# Editing a helical minibinder against a bacterial sorbose phosphotransferase IIB component

Target, the bacterial sorbose-specific phosphotransferase enzyme IIB component: MGVVNLARVDERLIHGQVMLTLSKRNGVNSIFVVDDVVAKDKFMKDLYKSAGSRTGQKTIVMTEEKCKYYWDEFEFKEYSCILITKSVKGIYNLVTHGVPMKDLNIGGIAKKSDDDVLVTKSVYLNKEDAKLLKELNEEHGVENIYFQATPSSPLSSLQDVLKQFDL

Starting design, a 68-residue minibinder: MTEKEEDREFFRGFASKLTSKQARQLLKSVRRQMRVSGLEHVPYYQTLEQVAIEEVEERKRQGRDNDQ

A model of the two together, with the target as the first chain:
């Protein structure tokens, strides 16, 4: 049975040196990129497969539906993966489907509206996503949620971020 | 090496293996991603776009822009 070693939200998916550092986490042997648009675009899919492979890790790029199927039928085999989506909603849909996740890093998210709050360096969050993260933490076993764009960036806790949204 | 330089080097290595048709298709894919990205992430996609443009132009200079 596989495990999600670390779940991560990052709108650029795999970029720079971030994944090299994260892929060195103890026991990690794969990278799962879960995004419908990228998985259905041959060139972007191949780009991210190649980008992840530079870490020495097997990289699988798939749609959300295929990711759910891969869990349901195979429980991710023997992979201890870093699982990356572009959005909090992407993680939420997988967890509430039944994919277990304990550790969630909220990485780079760009500002999209005036209502978005800069919760730590390079990480913007809206209230809808903050509510999803609260639910994941309180009701779905996502025990450790932290906001940090890169391993060398400042880190903010879920508790501090929820206070900014009066949650 | 900076993150921009690392991304550029990686993307150039990827794009250099493509045919002219594939490089033009990659350029379209990158532009589509850039159009829906947040402003802070536009420079990332511009770096990828510039590499794809350079690969297409290099093939034109070599007389290879019609390869499959």
């Amino acid at each position: 049975m596989g495990v999600v070693n670390l779940a991560r939200v990052d709108e650029r998916l795999i970029h720079g040196q971030v994944m090299l550092t994260l892929s060195k986490r103890n026991g990690v042997n794969s990278i799962f990129v879960v995004d419908d648009v990228v998985a259905k675009d041959k060139f972007m899919k191949d780009l991210y497969k190649s980008a992840g492979s530079r870490t020495g890790q097997k990289t699988i790029v798939m749609t959300e539906e295929k990711c759910k199927y891969y869990w349901d039928e195979f429980e991710f085999k023997e992979y201890s993966c870093i699982l990356i989506t572009k959005s909090v909603k992407g993680i939420y849909n997988l967890v509430t489907h039944g994919v277990p996740m304990k550790d969630l890093n909220i990485g780079g998210i760009a500002k999209k509206s005036d209502d978005d709050v800069l919760v730590t360096k390079s990480v913007y969050l809206n209230k809808e996503d903050a509510k999803l993260l609260k639910e994941l933490n309180e009701e779905h076993g996502v025990e450790n949620i932290y906001f940090q764009a890169t391993p060398s960036s400042p880190l903010s806790s879920l508790q501090d971020v929820l206070k900014q949204f009066d949650l | 090496m900076t993150e921009k330089e690392e991304d550029r080097e990686f993307f150039r290595g990827f794009a250099s293996k493509l045919t002219s048709k594939q490089a033009r298709q990659l350029l379209k894919s990158v532009r589509r991603q850039m159009r829906v990205s947040g402003l802070e992430h536009v420079p990332y996609y511009q770096t990828l776009e510039q590499v794809a443009i350079e690969e297409v132009e290099e093939r034109k200079r070599q007389g290879r822009d019609n390869d499959q």

The site combined a largely hydrophobic helical surface on the target, including F43, M44 and L47, with polar loop residues such as E11, R12, H15 and K86. At the start, the binder's first helix laid F10, F11 and F14 against target L47, its second helix covered target F43 and M44, and the following loop and third helix reached target R12.

All structures and outcomes here came from computational prediction, and real binding may differ.

## Trial 1: F14W and E40S

F14W with E40S ranked higher than the starting design. In the first helix, W14 kept the phenylalanine's packing on target D46 and L47, reached F43, and formed hydrogen bonds with D46 and S50. Tryptophan offers both a broader ring and an NH donor, which may suit this partly polar patch. In the loop, S40 gave up the glutamate's contacts with target A110, Y124 and the K111 backbone. Both edits were carried forward, their separate effects unknown.

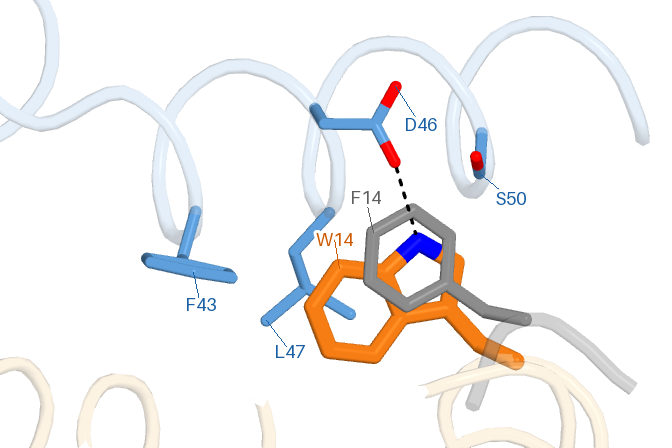
Binder edit F14W beside target F43, D46, L47 and S50, with the old side chain gray, the new one orange and target residues blue. In every panel, a dashed line is a polar contact in that particular model; the description keeps to bonds found in a majority of the models.

## Trial 2: S29I and Y44F

The calculation strongly disfavored S29I with Y44F. In the second helix, I29 exchanged the serine's hydrogen bond to target D41 for packing on D41, F43 and M44. In the third helix, F44 lay against target R12 and H15 as the tyrosine had. Replacing a carboxylate's polar partner with hydrocarbon was a plausible cost, and neither edit was kept.

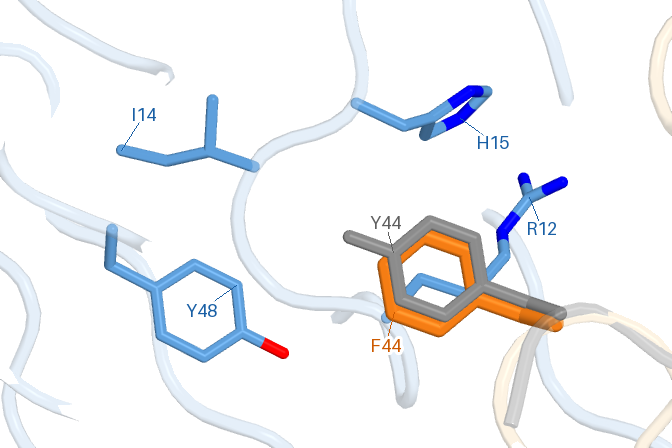
Binder edit Y44F with target R12, I14, H15 and Y48.

## Trial 3: Q22G and Y45W

Q22G and Y45W together ranked far below the best design so far. Glycine, which also tends to destabilize helices, left almost none of binder Q22's contact with target F43. In the third helix, Y45 had packed on target E11 and R12 and hydrogen-bonded to the E11 backbone and Y48. W45 lost these contacts and rested on target M44 instead. Either loss could have mattered.

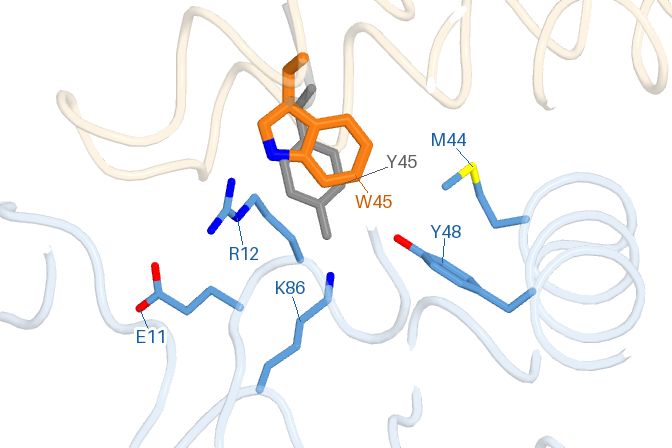
Binder edit Y45W amid target E11, R12, M44, Y48 and K86.

## Trial 4: W14M and V42D

With W14M and V42D, the design ranked much lower. Of the tryptophan's partners, binder M14 retained only target L47, suggesting that a flexible chain covered this patch less well than a ring. Loop residue V42 had only grazed target E11 and A110. D42 formed a salt bridge with target R12 but also brought negative charge close to E11, which may have offset it.

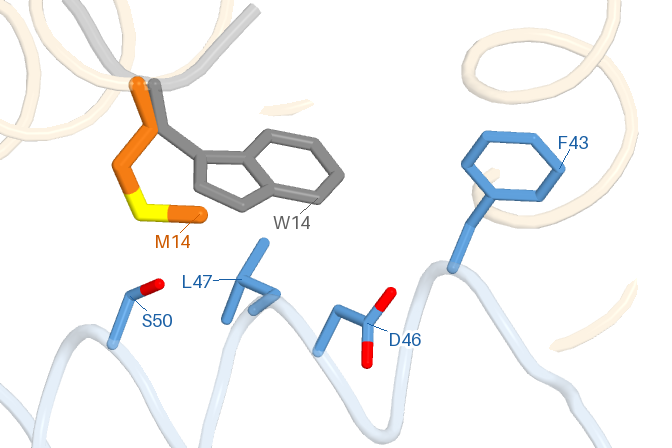
Binder edit W14M near target F43, D46, L47 and S50.

## Trial 5: R32N and Y44M

The calculation favored R32N with Y44M. Position 32, in the second helix, made only marginal contact with target V37 before and after, and binder M44 packed on target R12 and H15 just as the tyrosine had. Elsewhere, binder D7 gained packing on target H15 and binder V42 on target R12, while binder E3 lost a hydrogen bond to that histidine. The contacts offered no clear explanation for the gain. Both edits joined the best design so far.

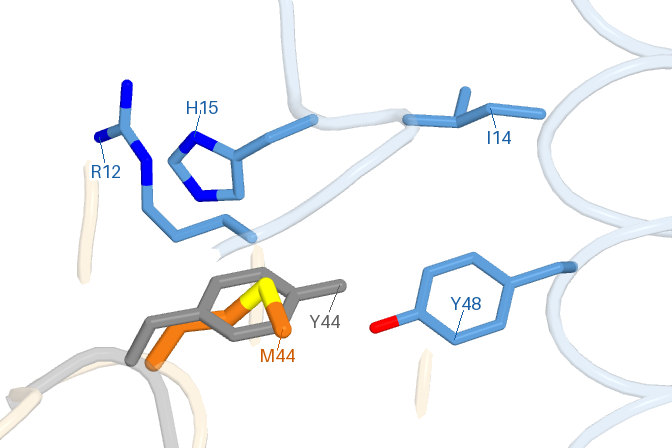
Binder edit Y44M beside target R12, I14, H15 and Y48.

## Trial 6: E3R and L39M

E3R with L39M ranked far lower. Near the start of the first helix, E3 had rested on target H15, whereas R3 placed a positive charge near target R12. In the loop, L39 had packed on target E11 and K86, but M39 scarcely reached K86. Charge repulsion and looser packing were both plausible causes.

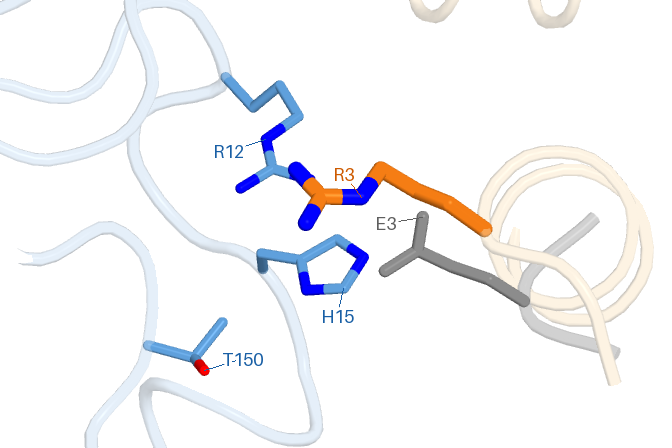
Binder edit E3R with target R12, H15 and T150.

## Trial 7: S29H and N32L

S29H and N32L were heavily disfavored. The model could not place this binder reliably, so its new contacts were unknown. Binder N32 had been peripheral, while S29 had hydrogen-bonded to target D41. As in trial 2, a larger residue had replaced that serine, hinting that a small hydroxyl side chain suited the spot.

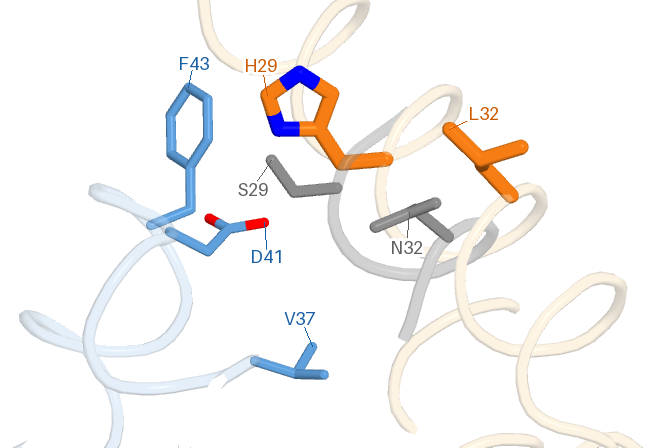
Binder edits S29H and N32L with target V37, D41 and F43.

## Trial 8: E3A and F10Y

The pairing of E3A and F10Y ranked lower than the best design so far. Binder A3 lost the glutamate's contact with target H15. F10 had spanned target L47, S50, A51 and R54, whereas Y10 hydrogen-bonded to the A51 backbone and packed only on A51 and R54. The hydroxyl may have drawn the ring away from the hydrophobic leucine.

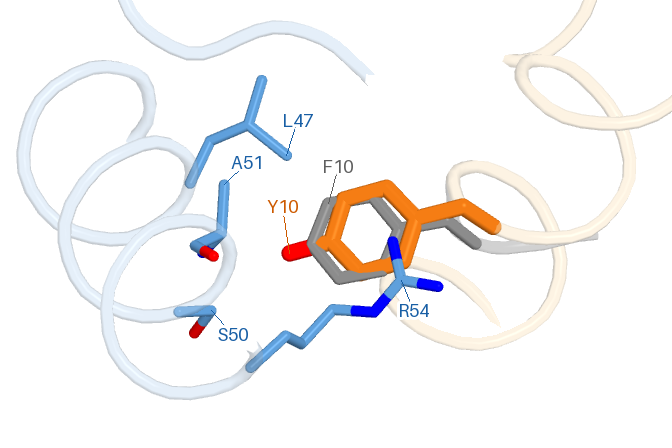
Binder edit F10Y against target L47, S50, A51 and R54.

## Trial 9: Q33R and Y45F

Q33R with Y45F ranked much lower, and no dependable binding pose emerged. In the second helix, Q33 had packed on target V37, V38 and M44 and hydrogen-bonded to K86 and the V37 backbone. Arginine there might be repelled by that lysine. Binder F45 lacked the hydroxyl available for the tyrosine's hydrogen bonds to the target E11 backbone and Y48. Either change could have unsettled the interface.

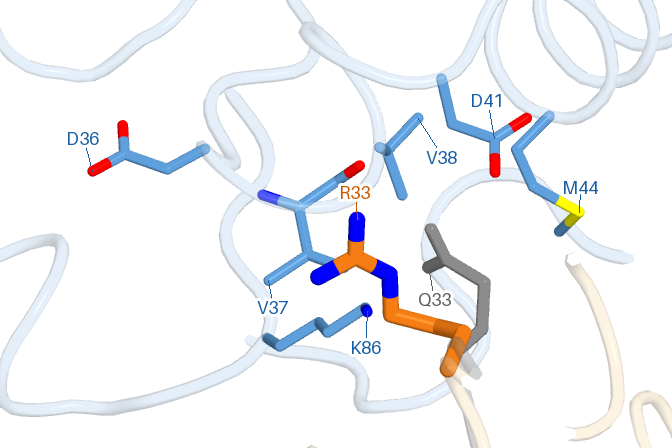
Binder edit Q33R, laid onto the earlier design's pose, with target D36, V37, V38, D41, M44 and K86.

## Trial 10: F10Y and S37D

The calculation disfavored F10Y with S37D. Binder Y10 again traded packing on target L47 and S50 for a hydrogen bond to the A51 backbone. In the second helix, D37 turned the serine's hydrogen bond with target K86 into a salt bridge, but sat near the like charge of target D35. As in trial 4, an added aspartate met a repelling neighbor along with its partner.

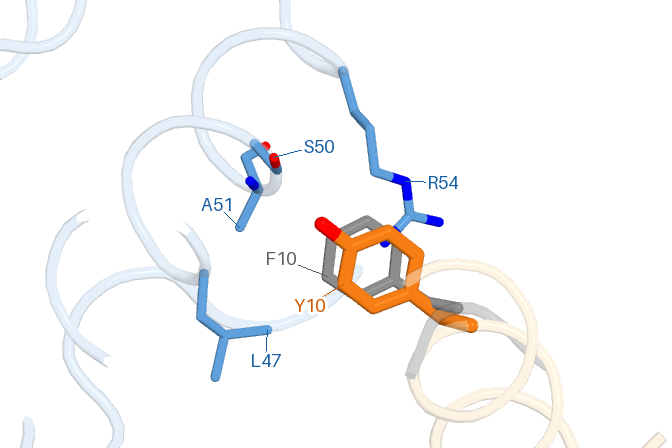
Binder edit F10Y near target L47, S50, A51 and R54.

## Trial 11: S37P and Y45L

S37P and Y45L ranked far lower, leaving the binder's position uncertain. Proline could not make the hydrogen bond from binder S37 to target K86 and may have distorted the helix. Leucine lacked both the ring and the hydroxyl of binder Y45. Tryptophan, phenylalanine and leucine at 45 had now each accompanied a steep drop, suggesting a specific need for tyrosine, though each came with a second edit.

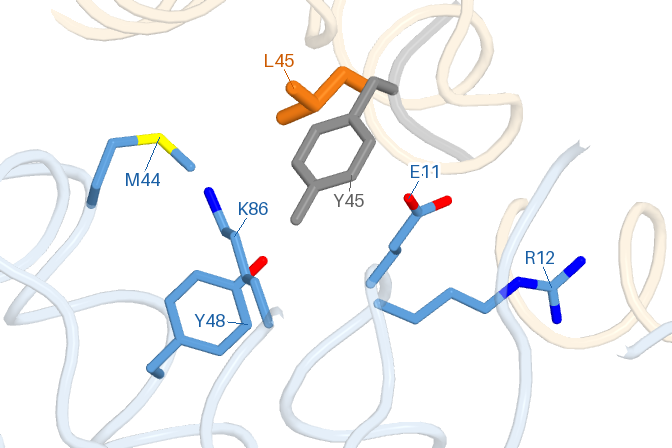
Binder edit Y45L amid target E11, R12, M44, Y48 and K86.

## Trial 12: W14F and Q22K

W14F with Q22K ranked about level with the best design so far. Binder F14 gave up the tryptophan's contact with target F43 and hydrogen bond to D46, but packed on D46, L47 and S50. K22 lay on target F43 as the glutamine had, probably through its hydrocarbon stem. Both positions appeared to allow some variation, but the pair was not adopted.

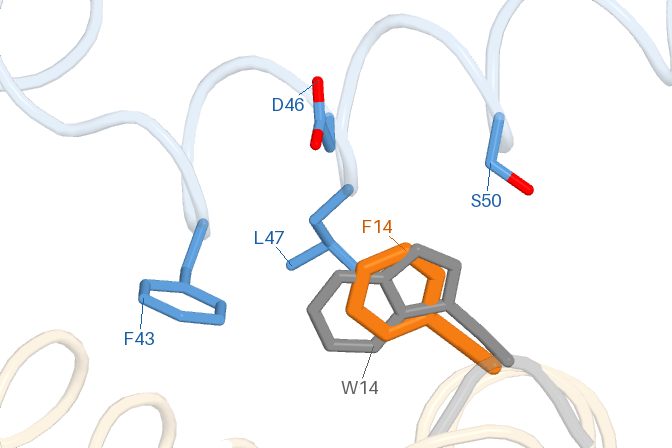
Binder edit W14F beside target F43, D46, L47 and S50.

## Trial 13: W14F and Q33Y

Combined with Q33Y, W14F ranked higher. Binder F14 made the same contacts as in trial 12. Y33 lost the glutamine's hydrogen bonds to target K86 and the V37 backbone, but kept the packing on V37, V38 and M44 and added both packing and a hydrogen bond with D35. Tyrosine may suit a hydrophobic patch edged by a carboxylate. The level result in trial 12 pointed to Y33 as the likelier contributor, without isolating it. Both edits were carried forward.

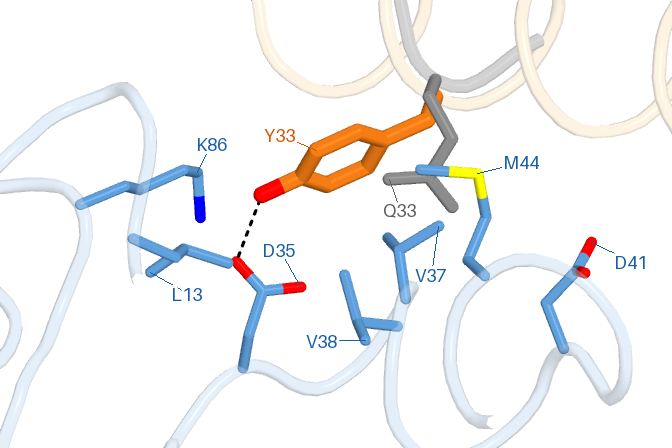
Binder edit Q33Y with target L13, D35, V37, V38, D41, M44 and K86.

## Trial 14: L26Y and M44Y

L26Y and M44Y were neither favored nor disfavored. In the second helix, Y26 took over the leucine's packing on target F43, and the restored binder Y44 covered target R12 and H15 like the methionine. This cautioned against crediting methionine alone for the gain in trial 5. The best design so far stayed unchanged.

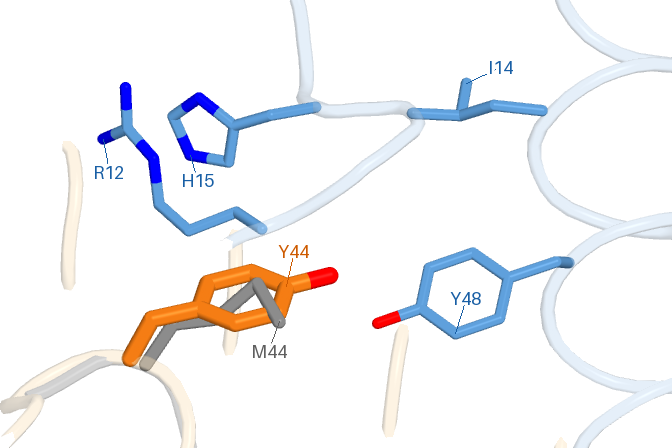
Binder edit M44Y near target R12, I14, H15 and Y48.

## Trial 15: L39F and M44Q

The design with L39F and M44Q ranked lower. Binder F39 added target K86 to the leucine's contact with E11, while nearby binder H41 lost target A110 and K112, perhaps because the ring displaced the loop. Binder Q44 still packed on target R12 and gained a hydrogen bond to its backbone, but no longer covered H15.

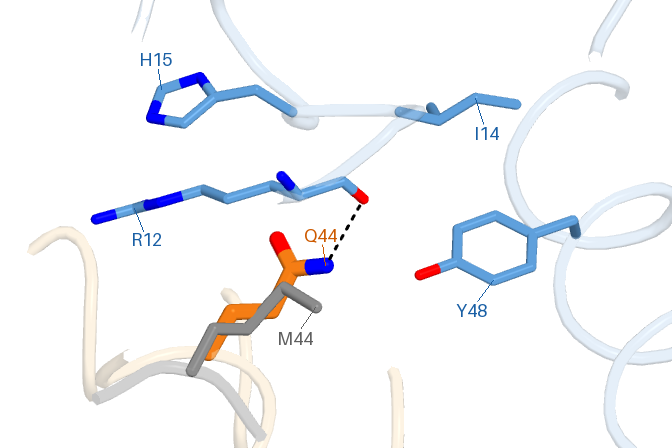
Binder edit M44Q with target R12, I14, H15 and Y48.

## Trial 16: F11E and M44L

F11E with M44L was strongly disfavored. In the first helix, F11 had packed on target L47, whereas the glutamate found no stable partner, consistent with a charge being ill suited to that hydrophobic surface. Binder L44 kept the methionine's contact with target R12 but, like the glutamine, missed H15.

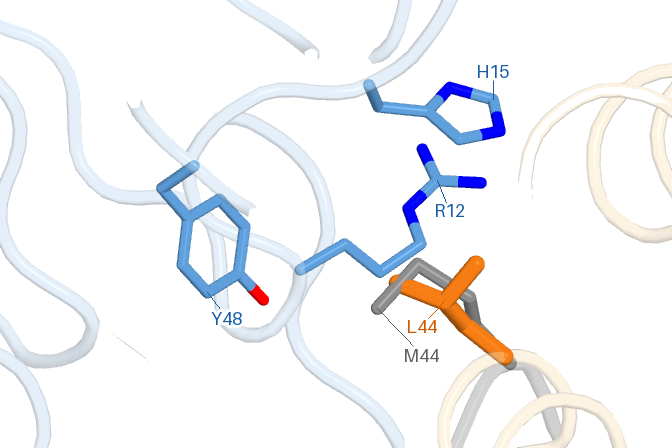
Binder edit M44L beside target R12, H15 and Y48.

## Trial 17: S37W and L39Y

Together, S37W and L39Y ranked much lower. Binder W37 added target V37 to the serine's contact with K86, and Y39 added target K86 to the leucine's contact with E11. However, binder H41 lost target A110 and K112, and binder L26 lost target F43. The bulky rings may have gained local contact by shifting the binder elsewhere.

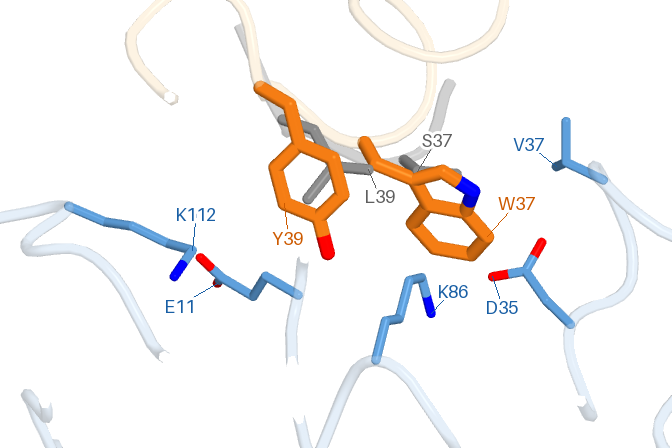
Binder edits S37W and L39Y with target E11, D35, V37, K86 and K112.

## Trial 18: G38N and L39Y

The calculation disfavored G38N with L39Y. Loop residue G38 had brushed target K112, while N38 made no lasting contact and may have restricted the turn. Binder Y39 again packed on target E11 and K86, and binder H41 again lost target A110 and K112. That loss accompanied every aromatic residue tried at 39, suggesting that a ring there disturbed the loop.

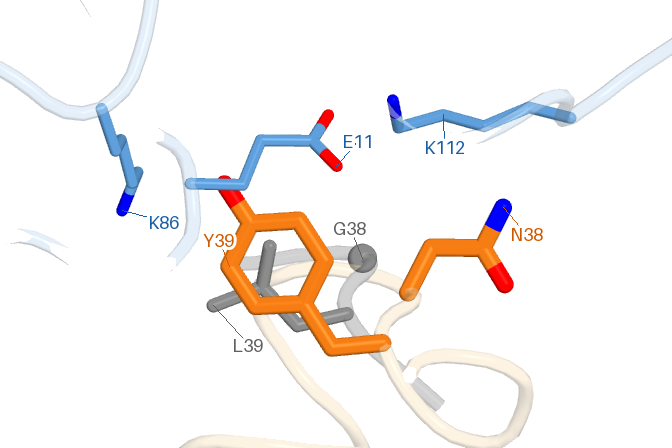
Binder edits L39Y and G38N with target E11, K86 and K112.

## The resulting design

The best design overall came from trial 13: MTEKEEDREFFRGFASKLTSKQARQLLKSVRNYMRVSGLSHVPMYQTLEQVAIEEVEERKRQGRDNDQ

It ranked far higher than the start and had a confidently predicted interface. It carried R32N, Q33Y, E40S and Y44M, with position 14 back at phenylalanine.

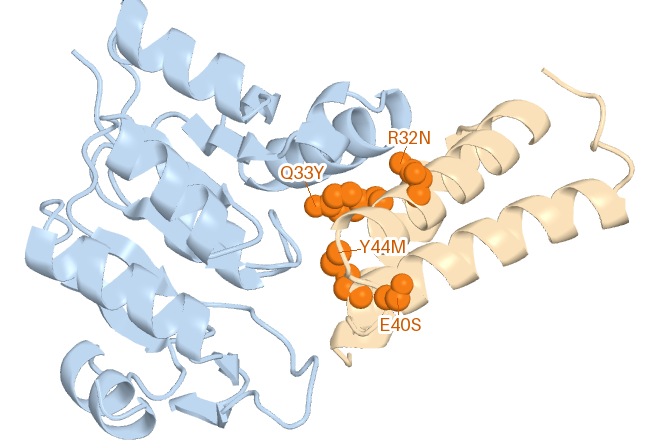
The whole final complex, with the target pale blue, the binder pale orange and side chains that differ from the start as orange spheres.

## What this target wants from a binder

The predictions favor aromatic cover over target L47, with phenylalanine at binder positions 10 and 11 and phenylalanine or tryptophan at 14. Target F43 calls for side chains with hydrocarbon to pack against it, such as glutamine or lysine at binder 22 and leucine or tyrosine at 26.

At the polar edges, they favor a small serine at binder 29 for target D41, and tyrosine at 33 to cover target V37, V38 and M44 while hydrogen-bonding to D35. Around target R12, the preferred binder residues are glutamate at 3, methionine or tyrosine at 44 to reach H15 as well, and tyrosine at 45 for hydrogen bonds to the E11 backbone and Y48. Binder S37 and L39 appear to suit the turn that holds binder H41 against target A110 and K112.

Since edits came in pairs, these preferences remain inferences. The predictions argue against tyrosine at binder 10, charge at 11, larger residues at 29, rings at 37 or 39, and replacing Y45. They also disfavor arginine at 3 near target R12, and added aspartates whose salt bridges bring them close to target E11 or D35.